The target is a phasin domain-containing protein from an unclassified Picosynechococcus.

Target sequence: MACQRIDPVVYECQELLETINNVVIEAQTITQSEQMAEGEEPNLDIWLQAADILSKGSEAIANVNIDDSILQNYQTQVSDIYNEQAQATYTMVEAWQKKDLEKAMAAQARAQTAGQLEKTTGESLNNYCQDKEKELPSAP

Starting minibinder sequence: DDYSKRRKIRKKIRKKKEKEVEEAKEELEEVEEELEDDDDDDLIAKMLEIIFKIFALIILIALLLF

In silico complex, binder last:
């Protein structure tokens, strides 16, 4: 018999947010040495690895088992955002190699747009999941 | 409450990096003025470095939003 005491939506929130945080931590770890100090060239291999982490992270996020329709929408939005950031990173690395200013500026704009969407989506997702935790039954 | 504490820490770090983005954008504008007067490879390379720096900061900021 199942002994689960957590609301299914709260459990799905925890799994989705944990999956997102694992992607973020992995990407942060690989890029932590890329402070872009004056005179230093970017390590393109590190940024390609970061793009791979974000791309695979997008797929991992999409594959979390979510039944709640509102969480499914957030799941799709975050997955798309991380894929956009991955693609922007691949584009930026190519632009650097080819000294292509227009492509570099386009990659920067693409990452900026995805980042703004992530800010909005992240706040909404966190609020939704916090609200669901507040709905849990209380003893009194 | 560890969740709330982590969000506050990430927000502080994010604001610092956003200030760095604004500083890098100002530097880019200064270099862009030089490029309009003199179209050479050294200025193009300098612009590309600044653009990559701004891009890197944008990605690092995005990693701090959750």
């Amino acid at each position: 018999m199942a002994c689960q005491r957590i609301d299914p939506v709260v459990y799905e929130c925890q799994e989705l947010l944990e999956t997102i945080n694992n992607v973020v931590i992995e990407a942060q770890t690989i890029t932590q040495s890329e402070q872009m100090a004056e005179g230093e060239e970017p390590n393109l291999d590190i940024w390609l690895q970061a793009a791979d982490i974000l791309s695979k992270g997008s797929e991992a996020i999409a594959n979390v088992n979510i039944d709640d329709s509102i969480l499914q929408n957030y799941q799709t939005q975050v997955s798309d955002i991380y894929n956009e950031q991955a693609q922007a990173t691949y584009t930026m690395v190519e632009a650097w190699q080819k000294k292509d200013l227009e492509k570099a500026m386009a990659a920067q704009a693409r990452a900026q747009t995805a980042g703004q969407l992530e800010k909005t989506t992240g706040e909404s997702l966190n609020n939704y999941c916090q609200d669901k935790e507040k709905e849990l039954p209380s003893a009194p | 409450d560890d969740y709330s504490k982590r969000r506050k820490i990430r927000k502080k770090i994010r604001k610092k990096k956003e200030k760095e983005v604004e500083e890098a954008k100002e530097e880019l504008e200064e270099v862009e003025e030089e490029l309009e007067d003199d179209d050479d490879d050294d200025l193009i390379a300098k612009m590309l470095e600044i653009i990559f720096k701004i891009f890197a900061l944008i990605i690092l900021i995005a990693l701090l939003l959750f």

Every structure and binding outcome below is a computed prediction rather than a measurement.

## Design 1

In the starting binder, Y3 hydrogen-bonds to target N126, E49 rests on target W96, and L65 lies against target E118 and K119. Is binding preserved, improved, or reduced following Y3W/E49N/L65F?

Prediction: Preserved, and the start remains the running best. W3 reaches target L17, C129, Q130 and E133, while N49 only grazes the target and F65 finds no steady partner. Gains may offset losses, or these positions may matter little.

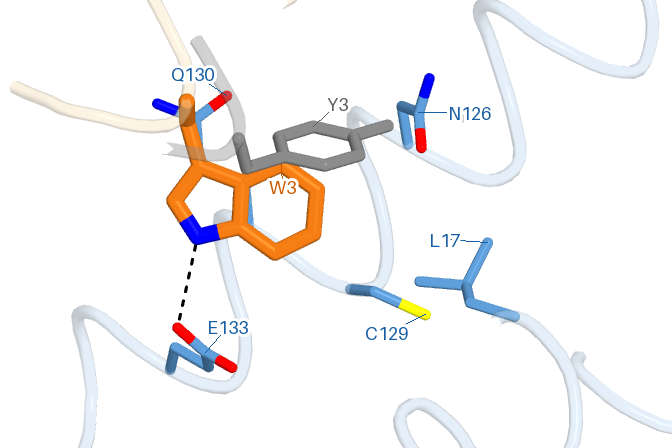
Y3W near target L17, N126, Q130 and E133, with the old binder overlaid on the new pose, the old side chain gray, the new orange and target residues blue. Here and below, any dashes link polar atoms that lie close in one sampled model; some don't hold up in repeat predictions, and the text doesn't count them.

## Design 2

Binder F52 nestles among target P42, L44, W47, M92 and W96, while A62 skims target Q85 and E118. Does F52I/A62E bind less or more avidly than the running best?

Prediction: Less avidly. I52 no longer reaches target L44 or W47, although E62 hydrogen-bonds to target Q85 and the G115 backbone. The new bonds may not repay a poorly filled hydrophobic pocket, but either replacement could be responsible.

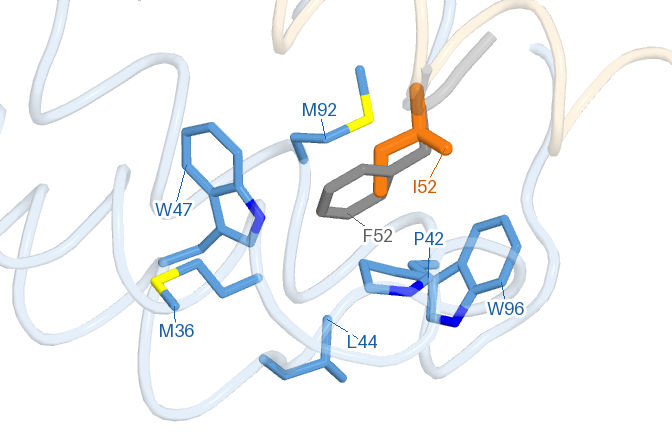
F52I among target P42, L44, W47, M92 and W96.

## Design 3

On the binder's second helix, F55 contacts target A88, T89, M92 and A111, A56 touches target W47, and I59 meets target W47 and Q85. Is binding preserved in F55P/A56D/I59V?

Prediction: No, it is greatly reduced. No reliable bound structure emerges. Proline plausibly disrupts the helix, and aspartate would bring a charge against the target's tryptophan.

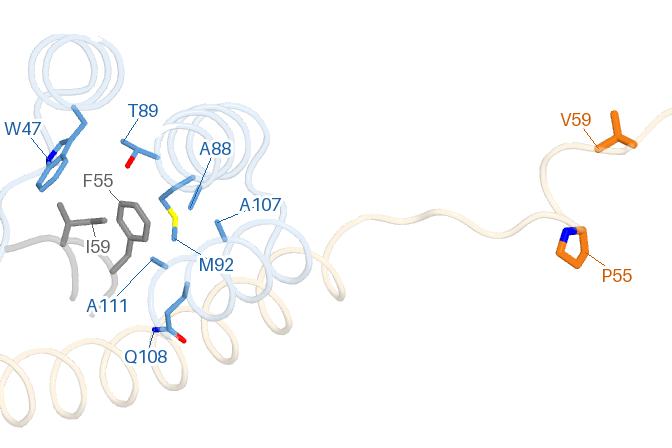
F55P and I59V overlaid on the earlier pose, near target W47, T89, M92 and A111.

## Design 4

Binder F52 fills the pocket by target W47 and W96, and the terminal F66 contacts target I20, V78, E118 and G122. What is F52Q/F66V likely to do to binding?

Prediction: Likely diminish it. Q52 keeps only target P42, while V66 touches target L17 and makes a backbone hydrogen bond to target N21. Exchanging the rings for a polar side chain and a small one probably sacrifices hydrophobic burial.

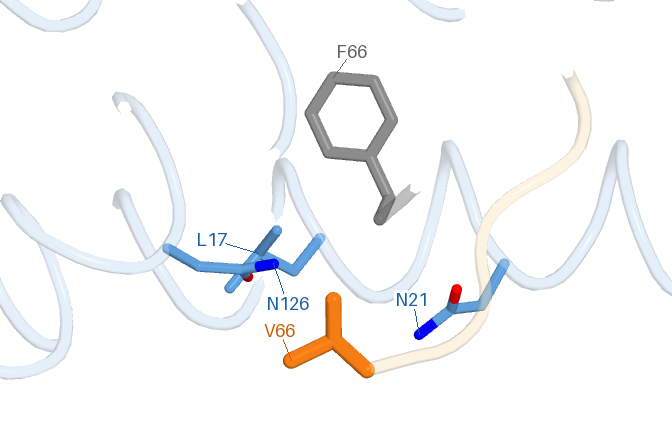
F66V near target L17, N21 and N126, with the old binder overlaid on the new pose.

## Design 5

Binder I44, on the second helix, brushes target L101, and L65, in the tail, lies against target E118 and K119. How does I44K/L65P affect recognition of the target?

Prediction: Recognition improves, and both replacements enter the running best. K44 remains peripheral, but P65 now meets target V24 and I25, and binder Y3 gains target L17, C129 and E133. Proline may steady the tail against a nonpolar patch, though its effect is not separated from that of K44.

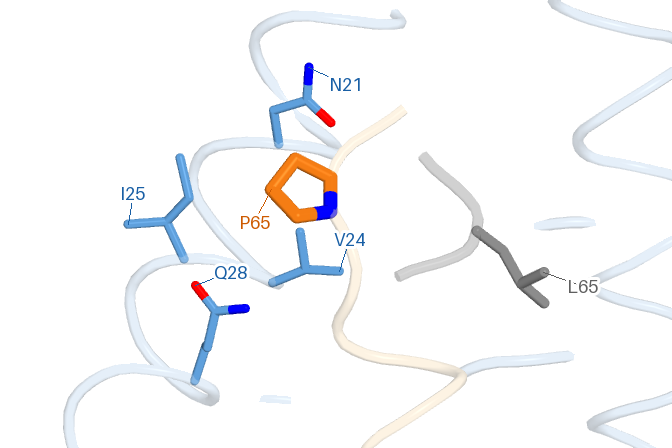
L65P near target N21, V24, I25 and Q28, with the old binder overlaid on the new pose.

## Design 6

Binder R10 forms a salt bridge with target E118, I59 contacts target W47 and Q85, and L64 grazes target V24 and Q28. What is the verdict on R10N/I59S/L64H: tighter, looser, or the same binding?

Prediction: Looser. N10 has no stable partner, S59 keeps only target W47, and H64 stays marginal. Losing the charge pair, losing nonpolar bulk at 59, or both could explain it.

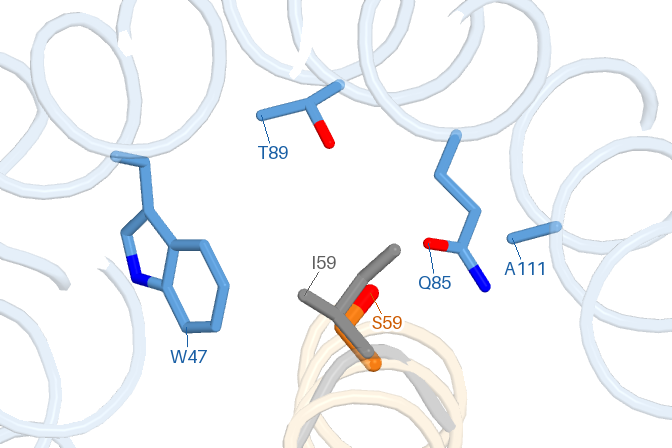
I59S beside target W47, Q85, T89 and A111.

## Design 7

Binder D1 has no lasting contact, Y3 lies against target L17, C129, Q130 and E133, and R7 touches target N126 and hydrogen-bonds to target N127 and Q130. Is binding preserved, improved, or reduced following D1S/Y3M/R7Q?

Prediction: Preserved, leaving the running best unchanged. S1 stays free, M3 keeps only target Q130, and Q7 only target N126. The contacts lost at this end of the first helix seem to contribute little.

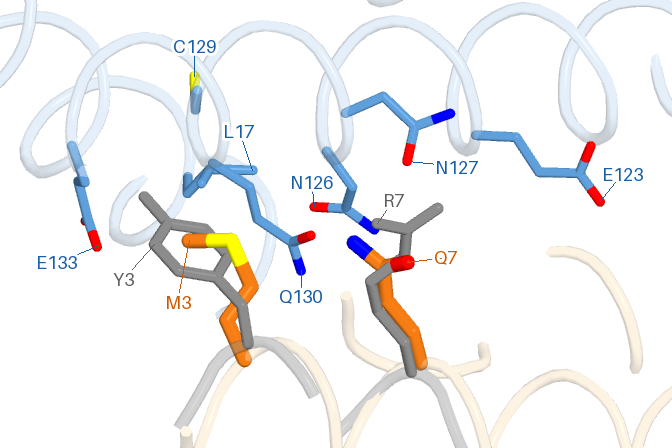
Y3M and R7Q near target L17, N126, N127 and Q130.

## Design 8

Binder R14 forms a salt bridge with target E118 and leans on target K119, while A56 sits against target W47. Does R14D/A56Y bind less or more avidly than the running best?

Prediction: Less avidly. D14 loses steady contact, although Y56 reaches target E34, M36 and W47 and hydrogen-bonds to the E34 backbone. Aspartate may be repelled by target E118, or tyrosine may be too bulky despite its added contacts.

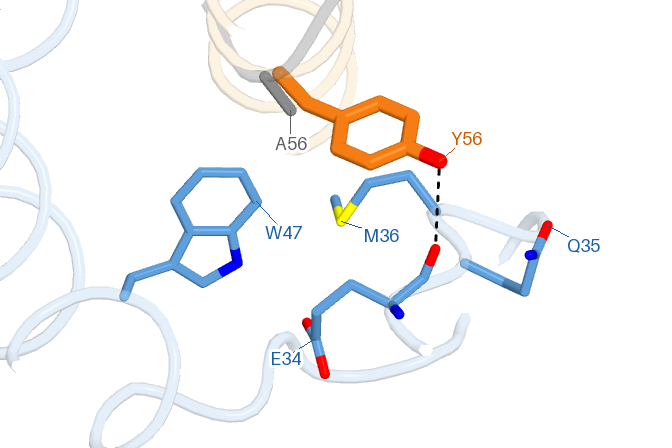
A56Y beside target E34, Q35, M36 and W47.

## Design 9

Binder E49 rests on target W96, I51 contacts target L101, A104, M105 and Q108, and L60 skims target T31 and W47. Is binding preserved in E49T/I51T/L60I?

Prediction: Yes, essentially preserved, and the running best stands. T49 retains target W96, T51 gives up only target L101, and I60 remains marginal. Threonine, branched like isoleucine, apparently covers enough of the same surface at 51.

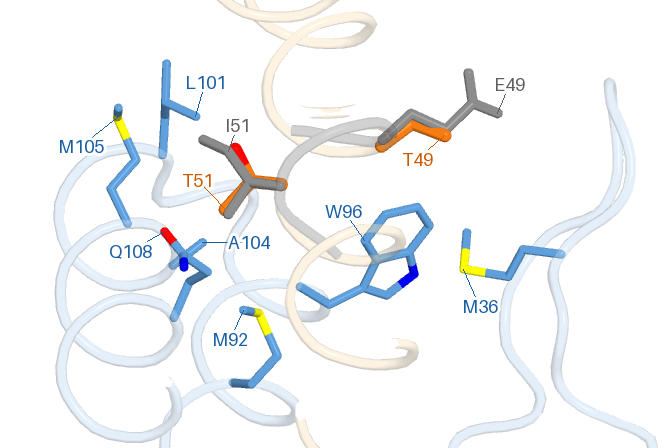
I51T and E49T near target W96, L101, A104, M105 and Q108.

## Design 10

Binder I51 faces target A104 and M105, F52 sits among target W47, M92 and W96, and F55 covers target A88, T89 and A111. What is I51V/F52M/F55M likely to do to binding?

Prediction: Likely diminish it sharply. The binder can no longer be placed with confidence. All the new side chains are nonpolar, which suggests that this surface needs size and shape, perhaps flat rings, as well as hydrophobicity.

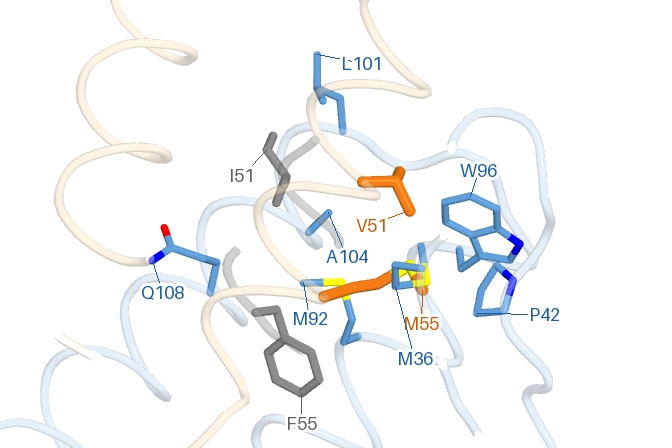
F55M and I51V overlaid on the earlier pose, near target M92, L101, A104 and Q108.

## Design 11

Binder Y3 contacts target L17, C129, Q130 and E133, R7 hydrogen-bonds to target N127 and Q130, and E49 touches target W96. How does Y3F/R7K/E49K affect recognition?

Prediction: Recognition looks essentially the same, so nothing is carried forward. F3 and K7 make only glancing contact, while K49 keeps target W96 and adds a salt bridge to target E41. That bridge may compensate, or these sites may simply be permissive.

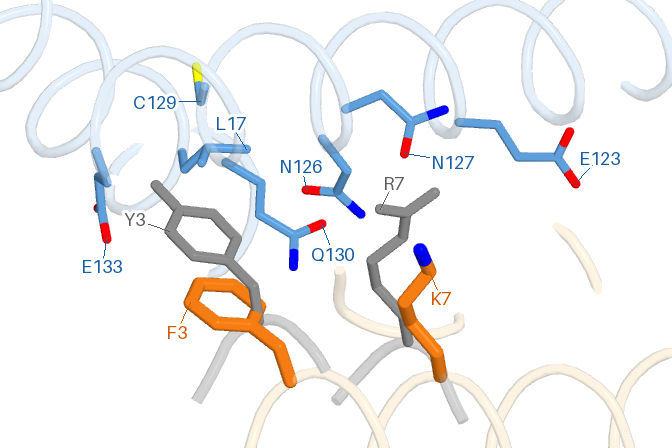
Y3F and R7K near target N127, C129, Q130 and E133.

## Design 12

Binder F52 contacts target M36, P42, L44, W47, M92 and W96, and I59 meets target W47 and Q85. Does F52L/I59L give tighter, looser, or the same binding?

Prediction: Looser. L52 loses target M36 and L44, and L59 merely brushes target L54 and T89. Leucine probably reproduces neither the ring's reach nor isoleucine's branching near the backbone, though their separate costs are unknown.

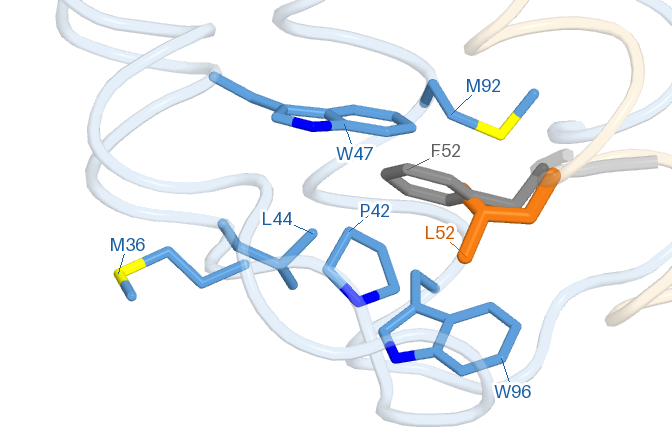
F52L among target M36, P42, L44, W47, M92 and W96.

## Design 13

Binder M47 touches target L101, and E49 lies on target W96. Is binding preserved, improved, or reduced following M47A/E49K?

Prediction: Preserved, with no change to the running best. A47 and K49 keep the same partners. A methyl group seems sufficient at 47, and the contact at 49 appears indifferent to charge.

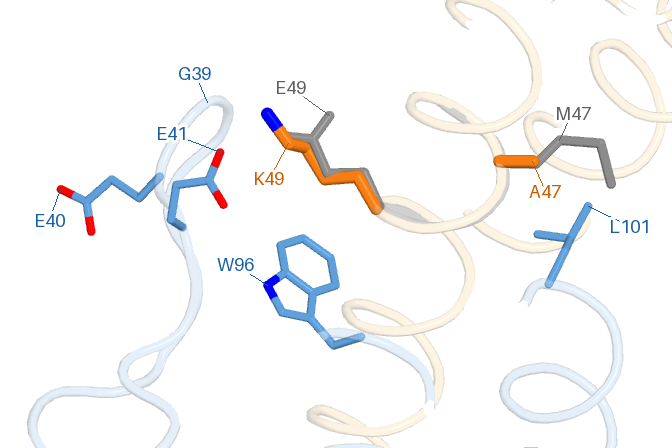
E49K and M47A near target E40, E41, W96 and L101.

## Design 14

Binder R7 hydrogen-bonds to target N127 and Q130, while F52 and F55 occupy adjoining sites around target M92. Does R7Y/F52L/F55H bind less or more avidly than the running best?

Prediction: Less avidly. Y7 keeps only target N126, and L52 loses target L44 and W47. H55 hydrogen-bonds to target T89 but loses target Q108 and A111. Since other designs tolerate losing the hydrogen bonds at 7, poorer filling at 52 and 55 is the likelier cause.

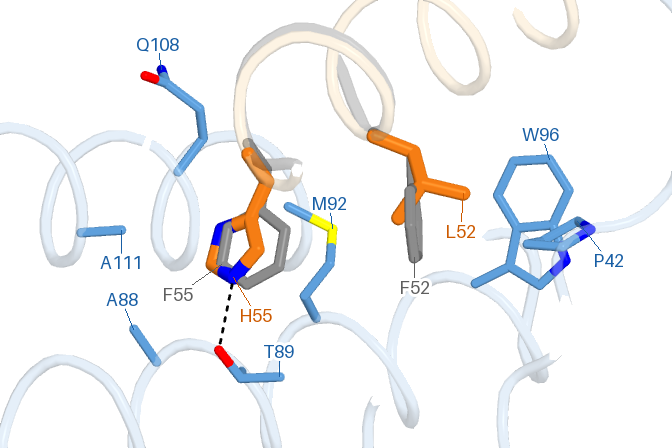
F55H and F52L near target P42, A88, T89, M92 and W96.

## Design 15

Binder E49 contacts target W96, and I59 contacts target W47 and Q85. Is binding preserved in E49V/I59V?

Prediction: Yes, essentially preserved, and the running best stays. V49 retains target W96, and V59 retains target W47 without reaching Q85. Valine's isoleucine-like branching may suffice, which points to F55P or A56D as the main problem in design 3.

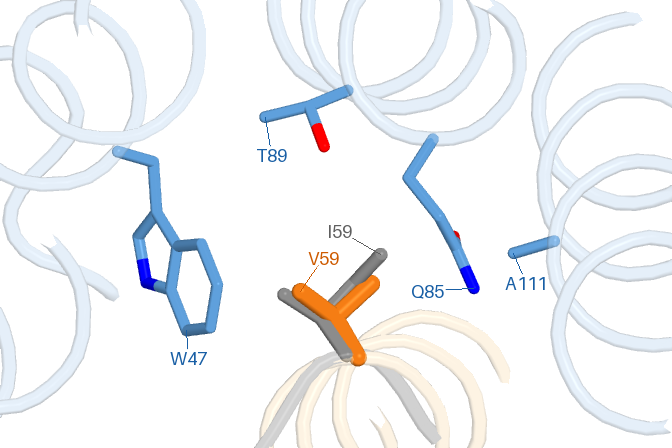
I59V beside target W47, Q85, T89 and A111.

## Design 16

Binder D1 has no steady partner, R7 engages target N126, N127 and Q130, and I51 contacts target L101, A104, M105 and Q108. What is D1S/R7Q/I51T likely to do to binding?

Prediction: Likely enhance it, and all three replacements join the running best. S1 remains free, Q7 touches target N126 and hydrogen-bonds to target N127, and T51 keeps target A104, M105 and Q108. Binder Y3 also gains target N126. These contacts do not clearly explain the gain, and the same replacements bring no predicted benefit in the combinations of designs 7 and 9.

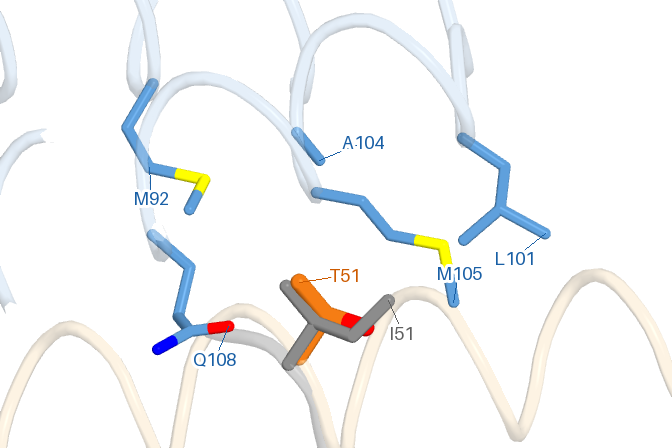
I51T near target L101, A104, M105 and Q108.

## Design 17

On the binder's second helix, I58 contacts target Q108, A111 and Q112. Binder L63 lies against target A27 and Q28, its backbone hydrogen-bonding to the latter. How does I58P/L63N affect recognition?

Prediction: Recognition suffers severely. There is no trustworthy model of the complex from which to read contacts. Proline may break the helix, while asparagine may remove a nonpolar anchor near its end.

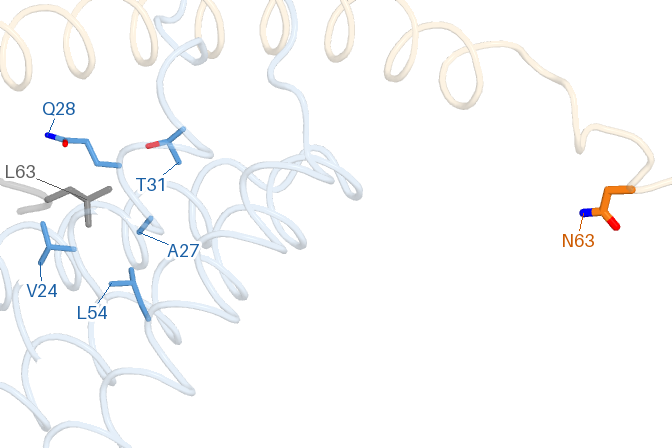
L63N overlaid on the earlier pose, near target V24, A27, Q28 and T31.

## What the predictions favor

The overall best is design 16, which carries D1S/R7Q/I44K/I51T/L65P and is predicted to bind far better than the start, with a confidently modelled interface.

Final sequence: SDYSKRQKIRKKIRKKKEKEVEEAKEELEEVEEELEDDDDDDLKAKMLEITFKIFALIILIALLPF

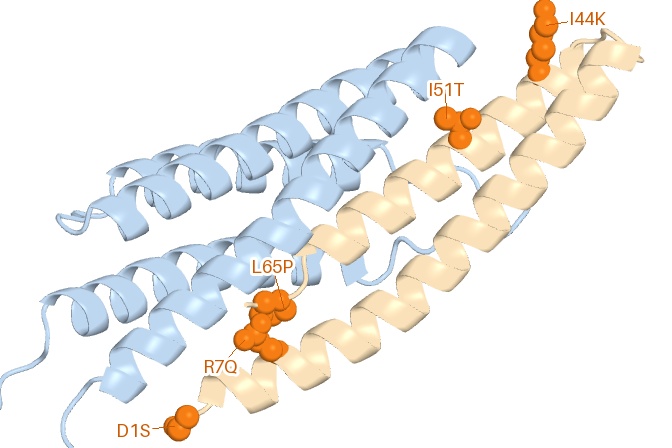
The final complex, with the target pale blue, the binder pale orange and side chains that differ from the start as orange spheres.

The predictions favor an unbroken second helix presenting a broad hydrophobic face. At its center, binder F52 fills the pocket of target P42, L44, W47, M92 and W96, and F55 covers target A88, T89, M92 and A111. Every design that replaces either ring fares worse, though always alongside other replacements. Around them, the favored binder keeps L48, I58 and L63, a small alanine at 56, and isoleucine or valine at 59 against target W47.

In the binder's tail, the predictions favor P65 beside target V24 and a large nonpolar F66 near target L17, I20 and L125. On the first helix, they favor R10 and R14 paired with target E118. Binder positions 1, 3, 7, 47 and 49 are more forgiving, and 51 accepts threonine.

The changes to avoid, as far as combined replacements can show, are proline within the second helix, smaller or more polar side chains in place of the phenylalanines, and loss of the arginines facing target E118. New hydrogen bonds do not rescue predicted binding in the designs that give up those rings or charges.